Q: A glutamate sits among the largely hydrophobic strand residues of this target, a MarR family protein from Caballeronia. What suits a nanobody to that surface?

Target: MKTFTDLVWAKKVKPSQKLLLLALARRSESTNGVCAITAPELAAEMCVSLMTVWKAVRELEAAGLLMVERNDHAAPNVYGLRMGDF

Starting nanobody: QVQLVESGGGLVQPGGSLRLSCAASRSISKYYVGGWYRQAPGKERESVASHLLRGMILYADSVKGRFTISRDNAKNTVYLQMNSLKPEDTAVYYCTTANVLTGEVSWGQGTQVTVSS

Folding the sequences together gives this model.
Amino acid sequence: MKTFTDLVWAKKVKPSQKLLLLALARRSESTNGVCAITAPELAAEMCVSLMTVWKAVRELEAAGLLMVERNDHAAPNVYGLRMGDF
Amino acid sequence: QVQLVESGGGLVQPGGSLRLSCAASRSISKYYVGGWYRQAPGKERESVASHLLRGMILYADSVKGRFTISRDNAKNTVYLQMNSLKPEDTAVYYCTTANVLTGEVSWGQGTQVTVSS
Repeated sequence: MKTFTDLVWAKKVKPSQKLLLLALARRSESTNGVCAITAPELAAEMCVSLMTVWKAVRELEAAGLLMVERNDHAAPNVYGLRMGDF
Repeated sequence: QVQLVESGGGLVQPGGSLRLSCAASRSISKYYVGGWYRQAPGKERESVASHLLRGMILYADSVKGRFTISRDNAKNTVYLQMNSLKPEDTAVYYCTTANVLTGEVSWGQGTQVTVSS
């Protein structure tokens, strides 16, 4: 089975979207594509603004490539990579 | 660390059904995600079904409509109902869980499912 990282590299998406998916794939290979991380941590890893992270997340959700469980501001969001669309 | 024990595997004919159980040594209802992977001989391990926080569920395309994941939080148990079984479903099935706050990951030892006449 290809890794989530391998599947992300094969997907045709915008640069910021691919970087976001790679950051999530790296954190979630052993957890079936699921991880928890805050938007500030993602922004720091990607070297982009929070606005860029939120935009990429919304675009990927709309494209069906990402599922997100949003939590209150005290807890990280949970992200799930969509297995069937890779 | 959570200990996981699978049960319910066995030999079944094509078209048959099995229900796998995964019992956890302690509560896995809060901040735990997990599900089922399988590995056939000579093949890589693949995801079958997973549950996320707050009831989101993902299935592999090869099992959609045939397999159903569920869990009973009071019993600390996750289930995989497998219907309309095919020879290509033959594999060792593993349950797994991960705490998304701590990064703790646990795997069971696996249960064999064999679909053959």

A: Every structure and outcome here comes from computational prediction, with no lab measurement. The starting nanobody, our first working design, has no reliable placement on the target. All changes are the binder's, and numbering is sequential along each chain, not by antibody convention.

Q: Are glutamate in place of Leu52, leucine in place of Met56 and lysine in place of Ala98 tolerated?

A: No, predicted affinity drops. Neither design docks convincingly, so contacts cannot explain why.

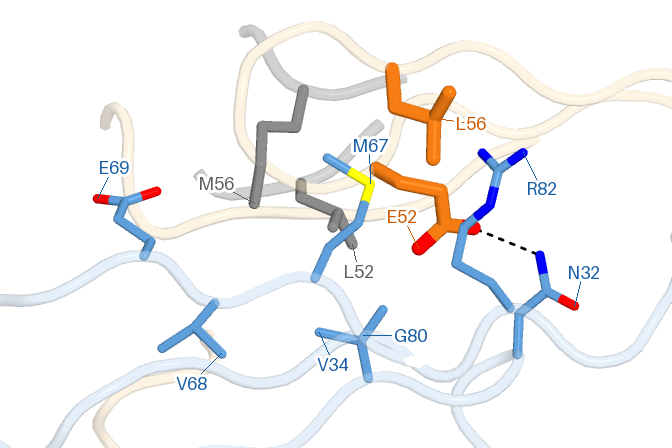
Glu52 and Leu56 with target Val34, Met67 and Glu69; old side chains are gray, new ones orange and target residues blue. Only one of the repeated predictions is pictured each time, with dashes for its possible hydrogen bonds; some don't hold up in repeat predictions, and the text doesn't count them.

Q: What is expected from phenylalanine in place of Val33 and lysines in place of Ser50 and Ile57?

A: Likely improved binding, making this the working design. A pose emerges: Phe33 in CDR1 lies against target Thr31, Asn32 and Val34. In CDR2, Lys50 hydrogen-bonds to target Asn32's backbone, while Lys57 grazes target Met67. Their contributions cannot be separated.

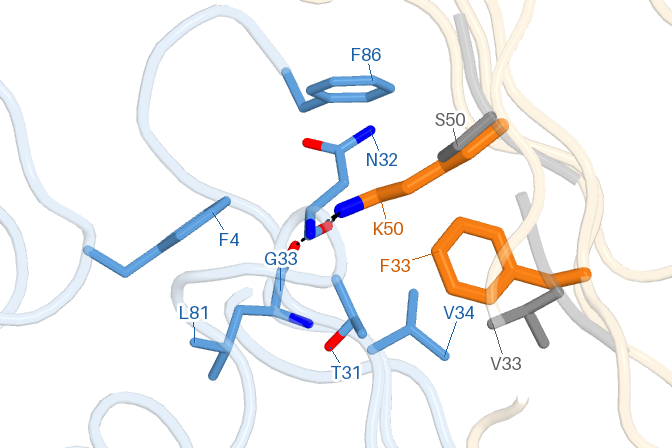
Lys50 and Phe33 with target Thr31, Asn32, Val34 and Phe86.

Q: Should tyrosine in place of Arg54, arginine in place of Tyr59 and leucine in place of Val105 increase affinity?

A: No, a decrease is expected. The original residues reach target Glu69 through Asn71, Phe86 and Ser30, respectively; the candidate has no dependable pose.

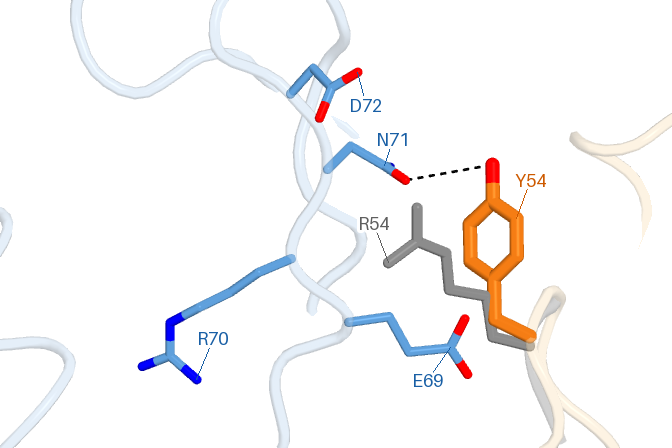
Tyrosine in place of Arg54, with target Glu69 through Asp72.

Q: Does asparagine in place of Arg54 alone raise binding?

A: It lowers predicted binding, and the pose becomes uncertain. Asparagine may be too short to replace arginine's packing against target Glu69 and hydrogen bonds to Arg70 and Asn71.

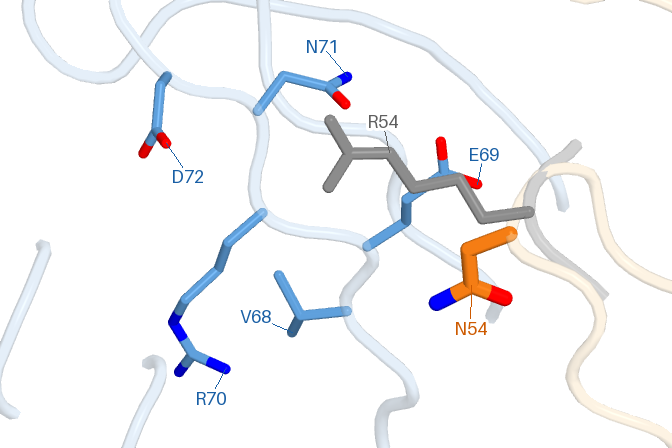
Asparagine in place of Arg54, with target Val68 through Asp72.

Q: Is binding stronger or weaker with tyrosine in place of Lys50, asparagine in place of Leu53 and valine in place of Gly103?

A: Neither; it is predicted about on par, so the working design stays. Tyr50 also hydrogen-bonds to target Asn32. Binder Tyr31 gains contacts while Phe33 and Leu52 lose some, perhaps cancelling out.

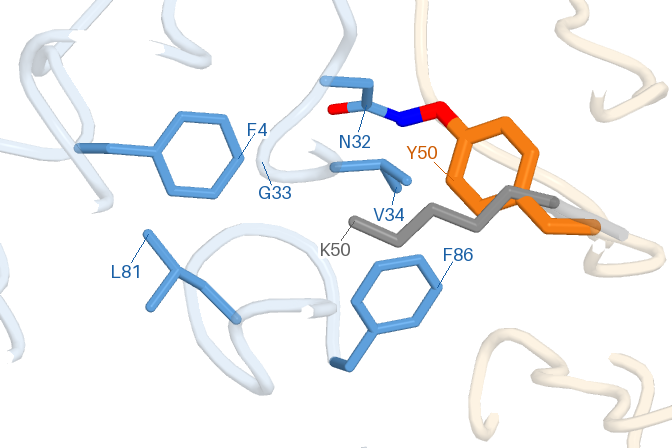
Tyrosine in place of Lys50, with target Asn32 and Phe86.

Q: Are alanine in place of Leu53, lysine in place of Arg54 and serine in place of Gly55 tolerated?

A: Yes, predicted affinity even improves, and all three carry forward. This CDR2 stretch keeps its backbone hydrogen bonds to target Glu69. Binder Tyr31 gains contact with target Ala36 and Pro76, possibly because alanine leaves it room.

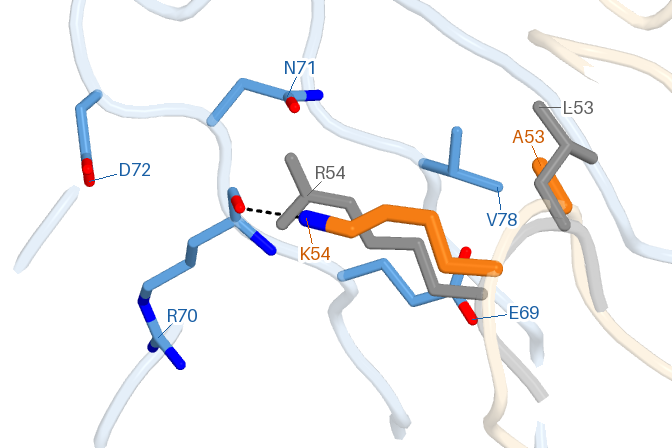
Lys54 and Ala53 with target Glu69, Arg70 and Val78.

Q: What is expected from valine in place of Phe33, arginine in place of Leu52 and phenylalanine in place of Lys57?

A: Likely impaired binding. The pose shifts: Arg52 leaves leucine's target partners Glu69 and Val78 for Phe4, Asn32 and Leu81. Val33 retains only target Val34, and Phe57 finds no stable partner.

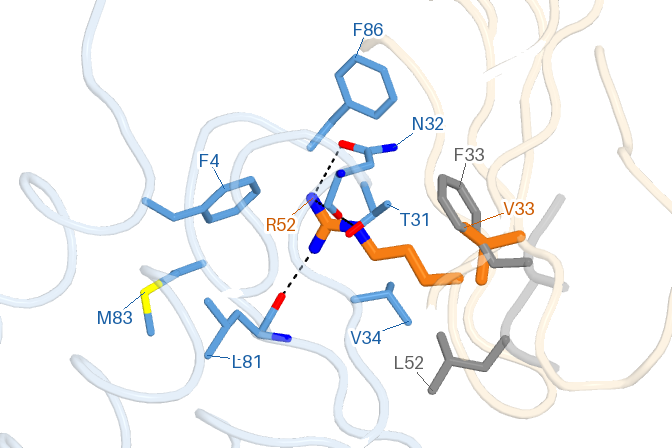
Arg52 and Val33 with target Phe4, Asn32, Val34 and Leu81.

Q: Should alanine in place of Leu58 increase affinity?

A: Yes, an increase is expected, and the change is kept. Ala58 gives up target Arg82 but still touches Met67 and Phe86, while binder Leu52 gains target Met67 and Gly80. Less bulk may let CDR2 settle closer.

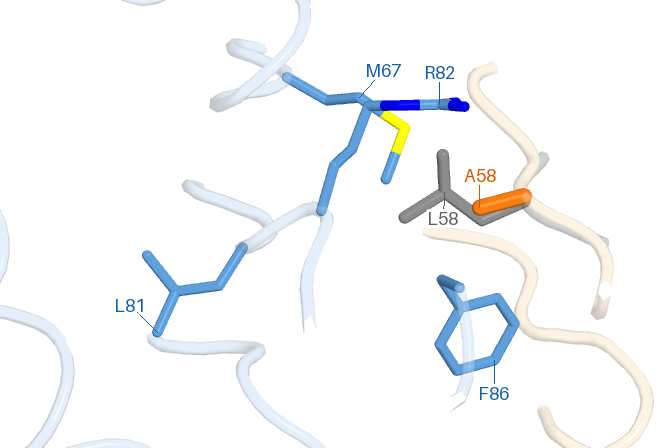
Alanine in place of Leu58, with target Met67, Arg82 and Phe86.

Q: Do valine in place of Phe33, leucine in place of Ala53 and arginine in place of Lys54 raise binding?

A: These reversions sharply lower predicted binding. Val33 loses target Thr31 and Asn32, and binder Tyr31 loses target Ala36 and Pro76. Arg54 matches lysine's contacts, so the other two look likelier causes.

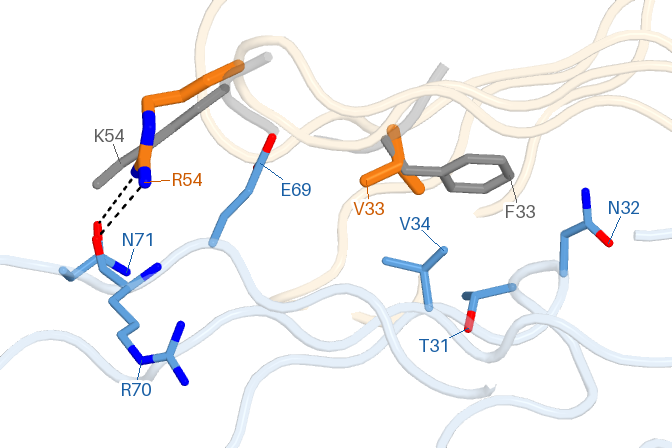
Arg54 and Val33 with target Thr31, Val34 and Glu69.

Q: Is binding stronger or weaker with just arginine in place of Leu52?

A: Much weaker, by prediction. Leucine nestles among target Val34, Met67, Glu69, Val78 and Gly80. Arginine forms a salt bridge with Glu69 but packs only against Val78, apparently a poor trade on this hydrophobic patch.

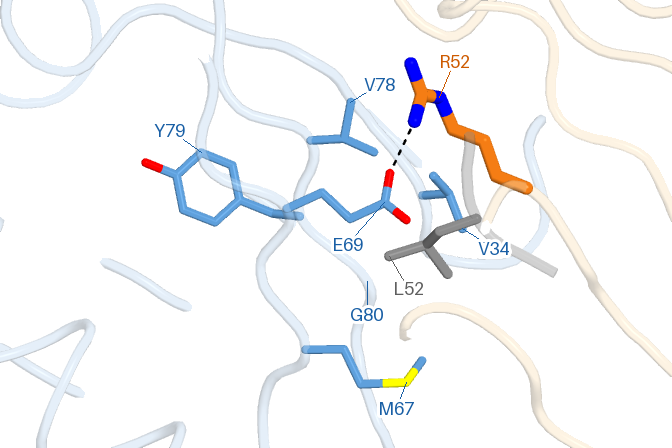
Arginine in place of Leu52, with target Met67, Glu69 and Val78.

Q: Are leucine in place of Tyr31, tryptophan in place of Ala53 and lysine in place of Ala98 tolerated?

A: No, predicted affinity falls steeply, with no trustworthy pose. Leucine lacks tyrosine's hydroxyl for bonding to target Pro76, and the larger newcomers may crowd target Glu69 and Thr31.

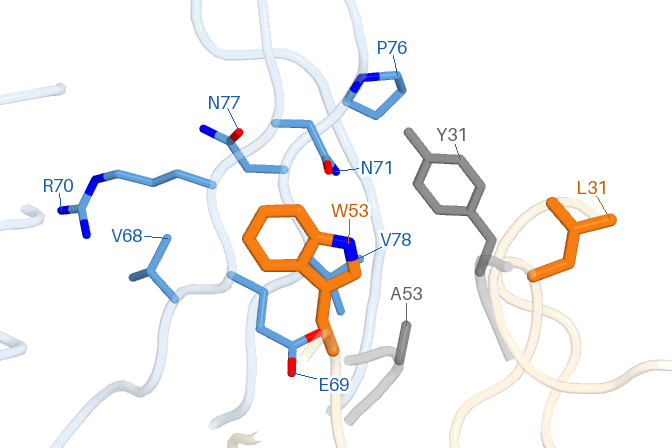
Trp53 and Leu31 laid onto the earlier pose, with target Glu69, Pro76 and Val78.

Q: What is expected from phenylalanine in place of Leu52 and isoleucines in place of Val100 and Leu101?

A: Likely severely impaired binding. Phe52 loses target Glu69, as does binder Ala53's backbone hydrogen bond. In CDR3, Ile100 adds packing, but Ile101 only skims target Ala36 and Pro76, where leucine rests firmly.

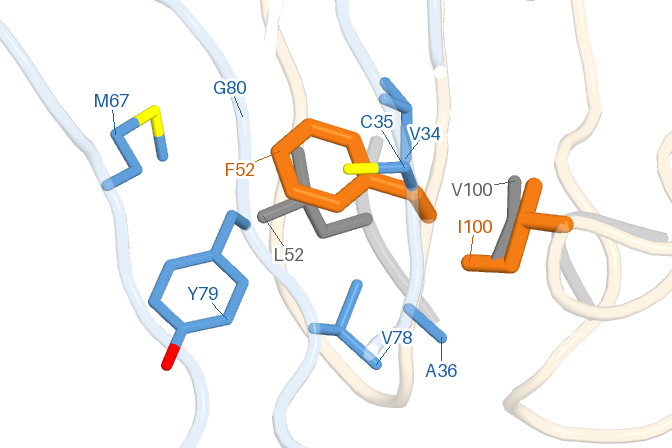
Phe52 and Ile100 with target Val34, Ala36, Met67 and Val78.

Q: Should phenylalanine in place of Leu52, tyrosine in place of Lys54 and arginine in place of Tyr59 increase affinity?

A: No, a large decrease is expected. Tyr54 loses lysine's hydrogen bonds, and binder Ala53 and Met56 lose theirs to target Glu69, suggesting the rings displace the loop. Position 59 remains peripheral.

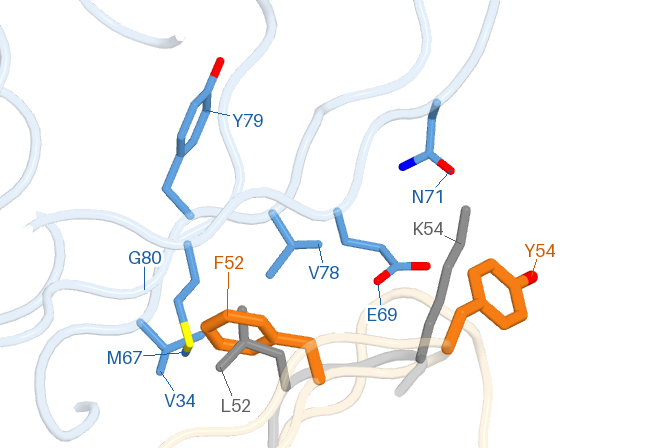
Phe52 and Tyr54 with target Met67, Glu69 and Tyr79.

Q: Do glycine in place of Lys50, methionine in place of Leu52 and serine in place of Ala98 raise binding?

A: They greatly lower modelled binding. Met52 and Ser98 keep the old partners, but glycine forfeits lysine's bonds to the target backbone at Asn32 and Leu81, a plausible cause.

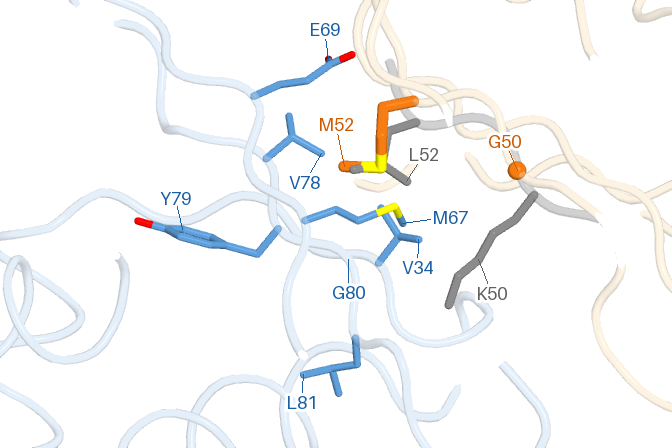
Met52 and Gly50 with target Val34, Met67 and Leu81.

Q: Is binding stronger or weaker with valine in place of Tyr31, tyrosine in place of Met56 and aspartate in place of Val100?

A: Far weaker, as computed. Val31 and Asp100 disengage, and Tyr56 packs less broadly than methionine. A charge probably suits valine's spot against target Val34, Cys35 and Val78 poorly.

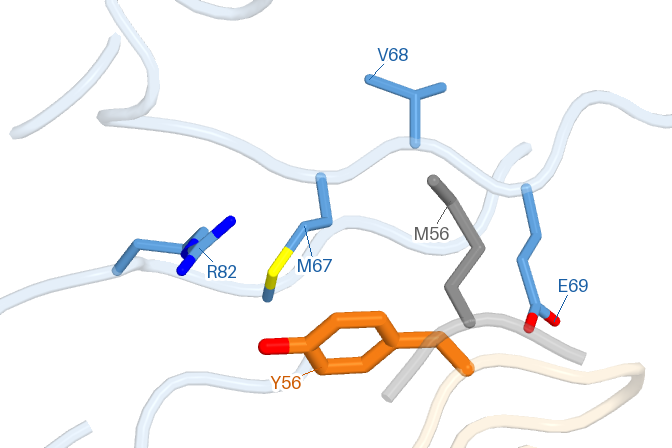
Tyrosine in place of Met56, with target Met67 through Glu69.

Q: Are arginine in place of Lys54, lysine in place of Ser55 and glutamine in place of Ala98 tolerated?

A: No, much predicted affinity is lost. Arg54 gains a salt bridge to target Glu69 but drops the bonds to Arg70 and Asn71. Lys55 loses serine's backbone bond, while Gln98 still touches target Thr31.

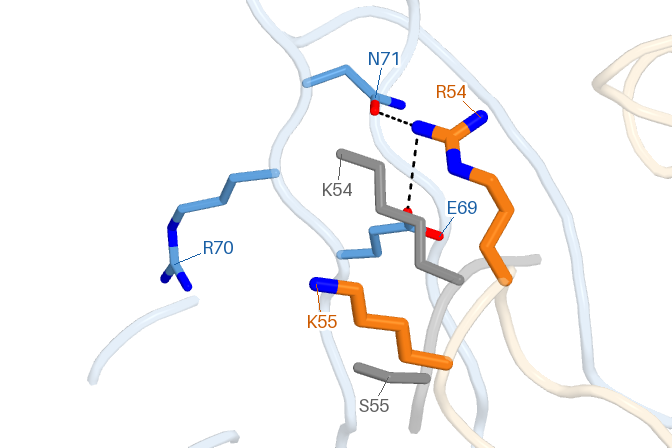
Arg54 and Lys55 with target Glu69, Arg70 and Asn71.

Q: What is expected from isoleucine in place of Ala53?

A: Likely impaired binding. Isoleucine adds contact with target Val78, but binder Tyr31 loses target Pro76, and binder Leu52 loses target Gly80. Like leucine here, it seems to crowd its neighbours.

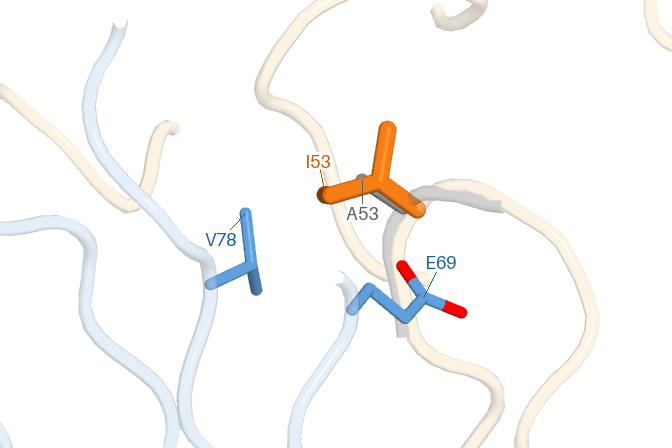
Isoleucine in place of Ala53, with target Glu69 and Val78.

Q: Which candidate is best overall?

A: The one combining Phe33, Lys50, Ala53, Lys54, Ser55, Lys57 and Ala58. It is predicted to bind far better than the start, with moderate confidence in its interface.

Final nanobody: QVQLVESGGGLVQPGGSLRLSCAASRSISKYYFGGWYRQAPGKERESVAKHLAKSMKAYADSVKGRFTISRDNAKNTVYLQMNSLKPEDTAVYYCTTANVLTGEVSWGQGTQVTVSS

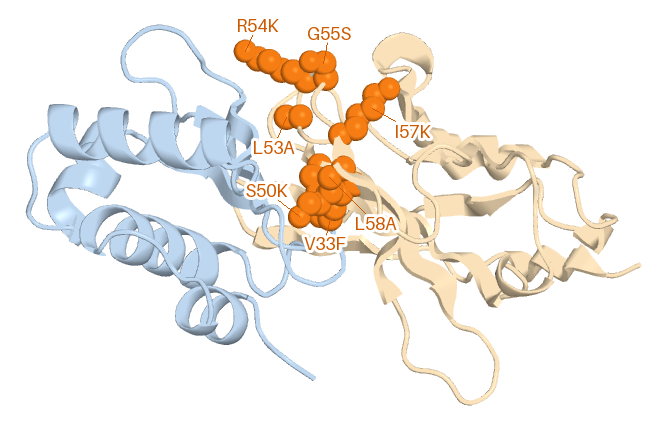
The final complex, with the target pale blue, the binder pale orange and changed side chains as orange spheres.

Q: What does this target want from a binder?

A: The predictions favor a CDR2 backbone, positions 53 to 56, that hydrogen-bonds to the target's strand glutamate, Glu69. Alongside it they favor leucine at 52 on the hydrophobic patch, small residues at 53 and 58, and long hydrogen-bond donors at 50 and 54.

Around that core, aromatic Tyr31 and Phe33 cover target Pro76 and the Thr31 loop, while hydrophobic Met56, Val100 and Leu101 lie against the target's strands. Framework Tyr37 and Ser47 hydrogen-bond to target Asn32.

They disfavor arginine at 52, bulk at 53, asparagine at 54, and salt bridges to target Glu69 that cost packing or hydrogen bonds. Rings at 52 or 54, glycine at 50 and aspartate at 100 also look unfavorable, though that evidence comes only from combined changes.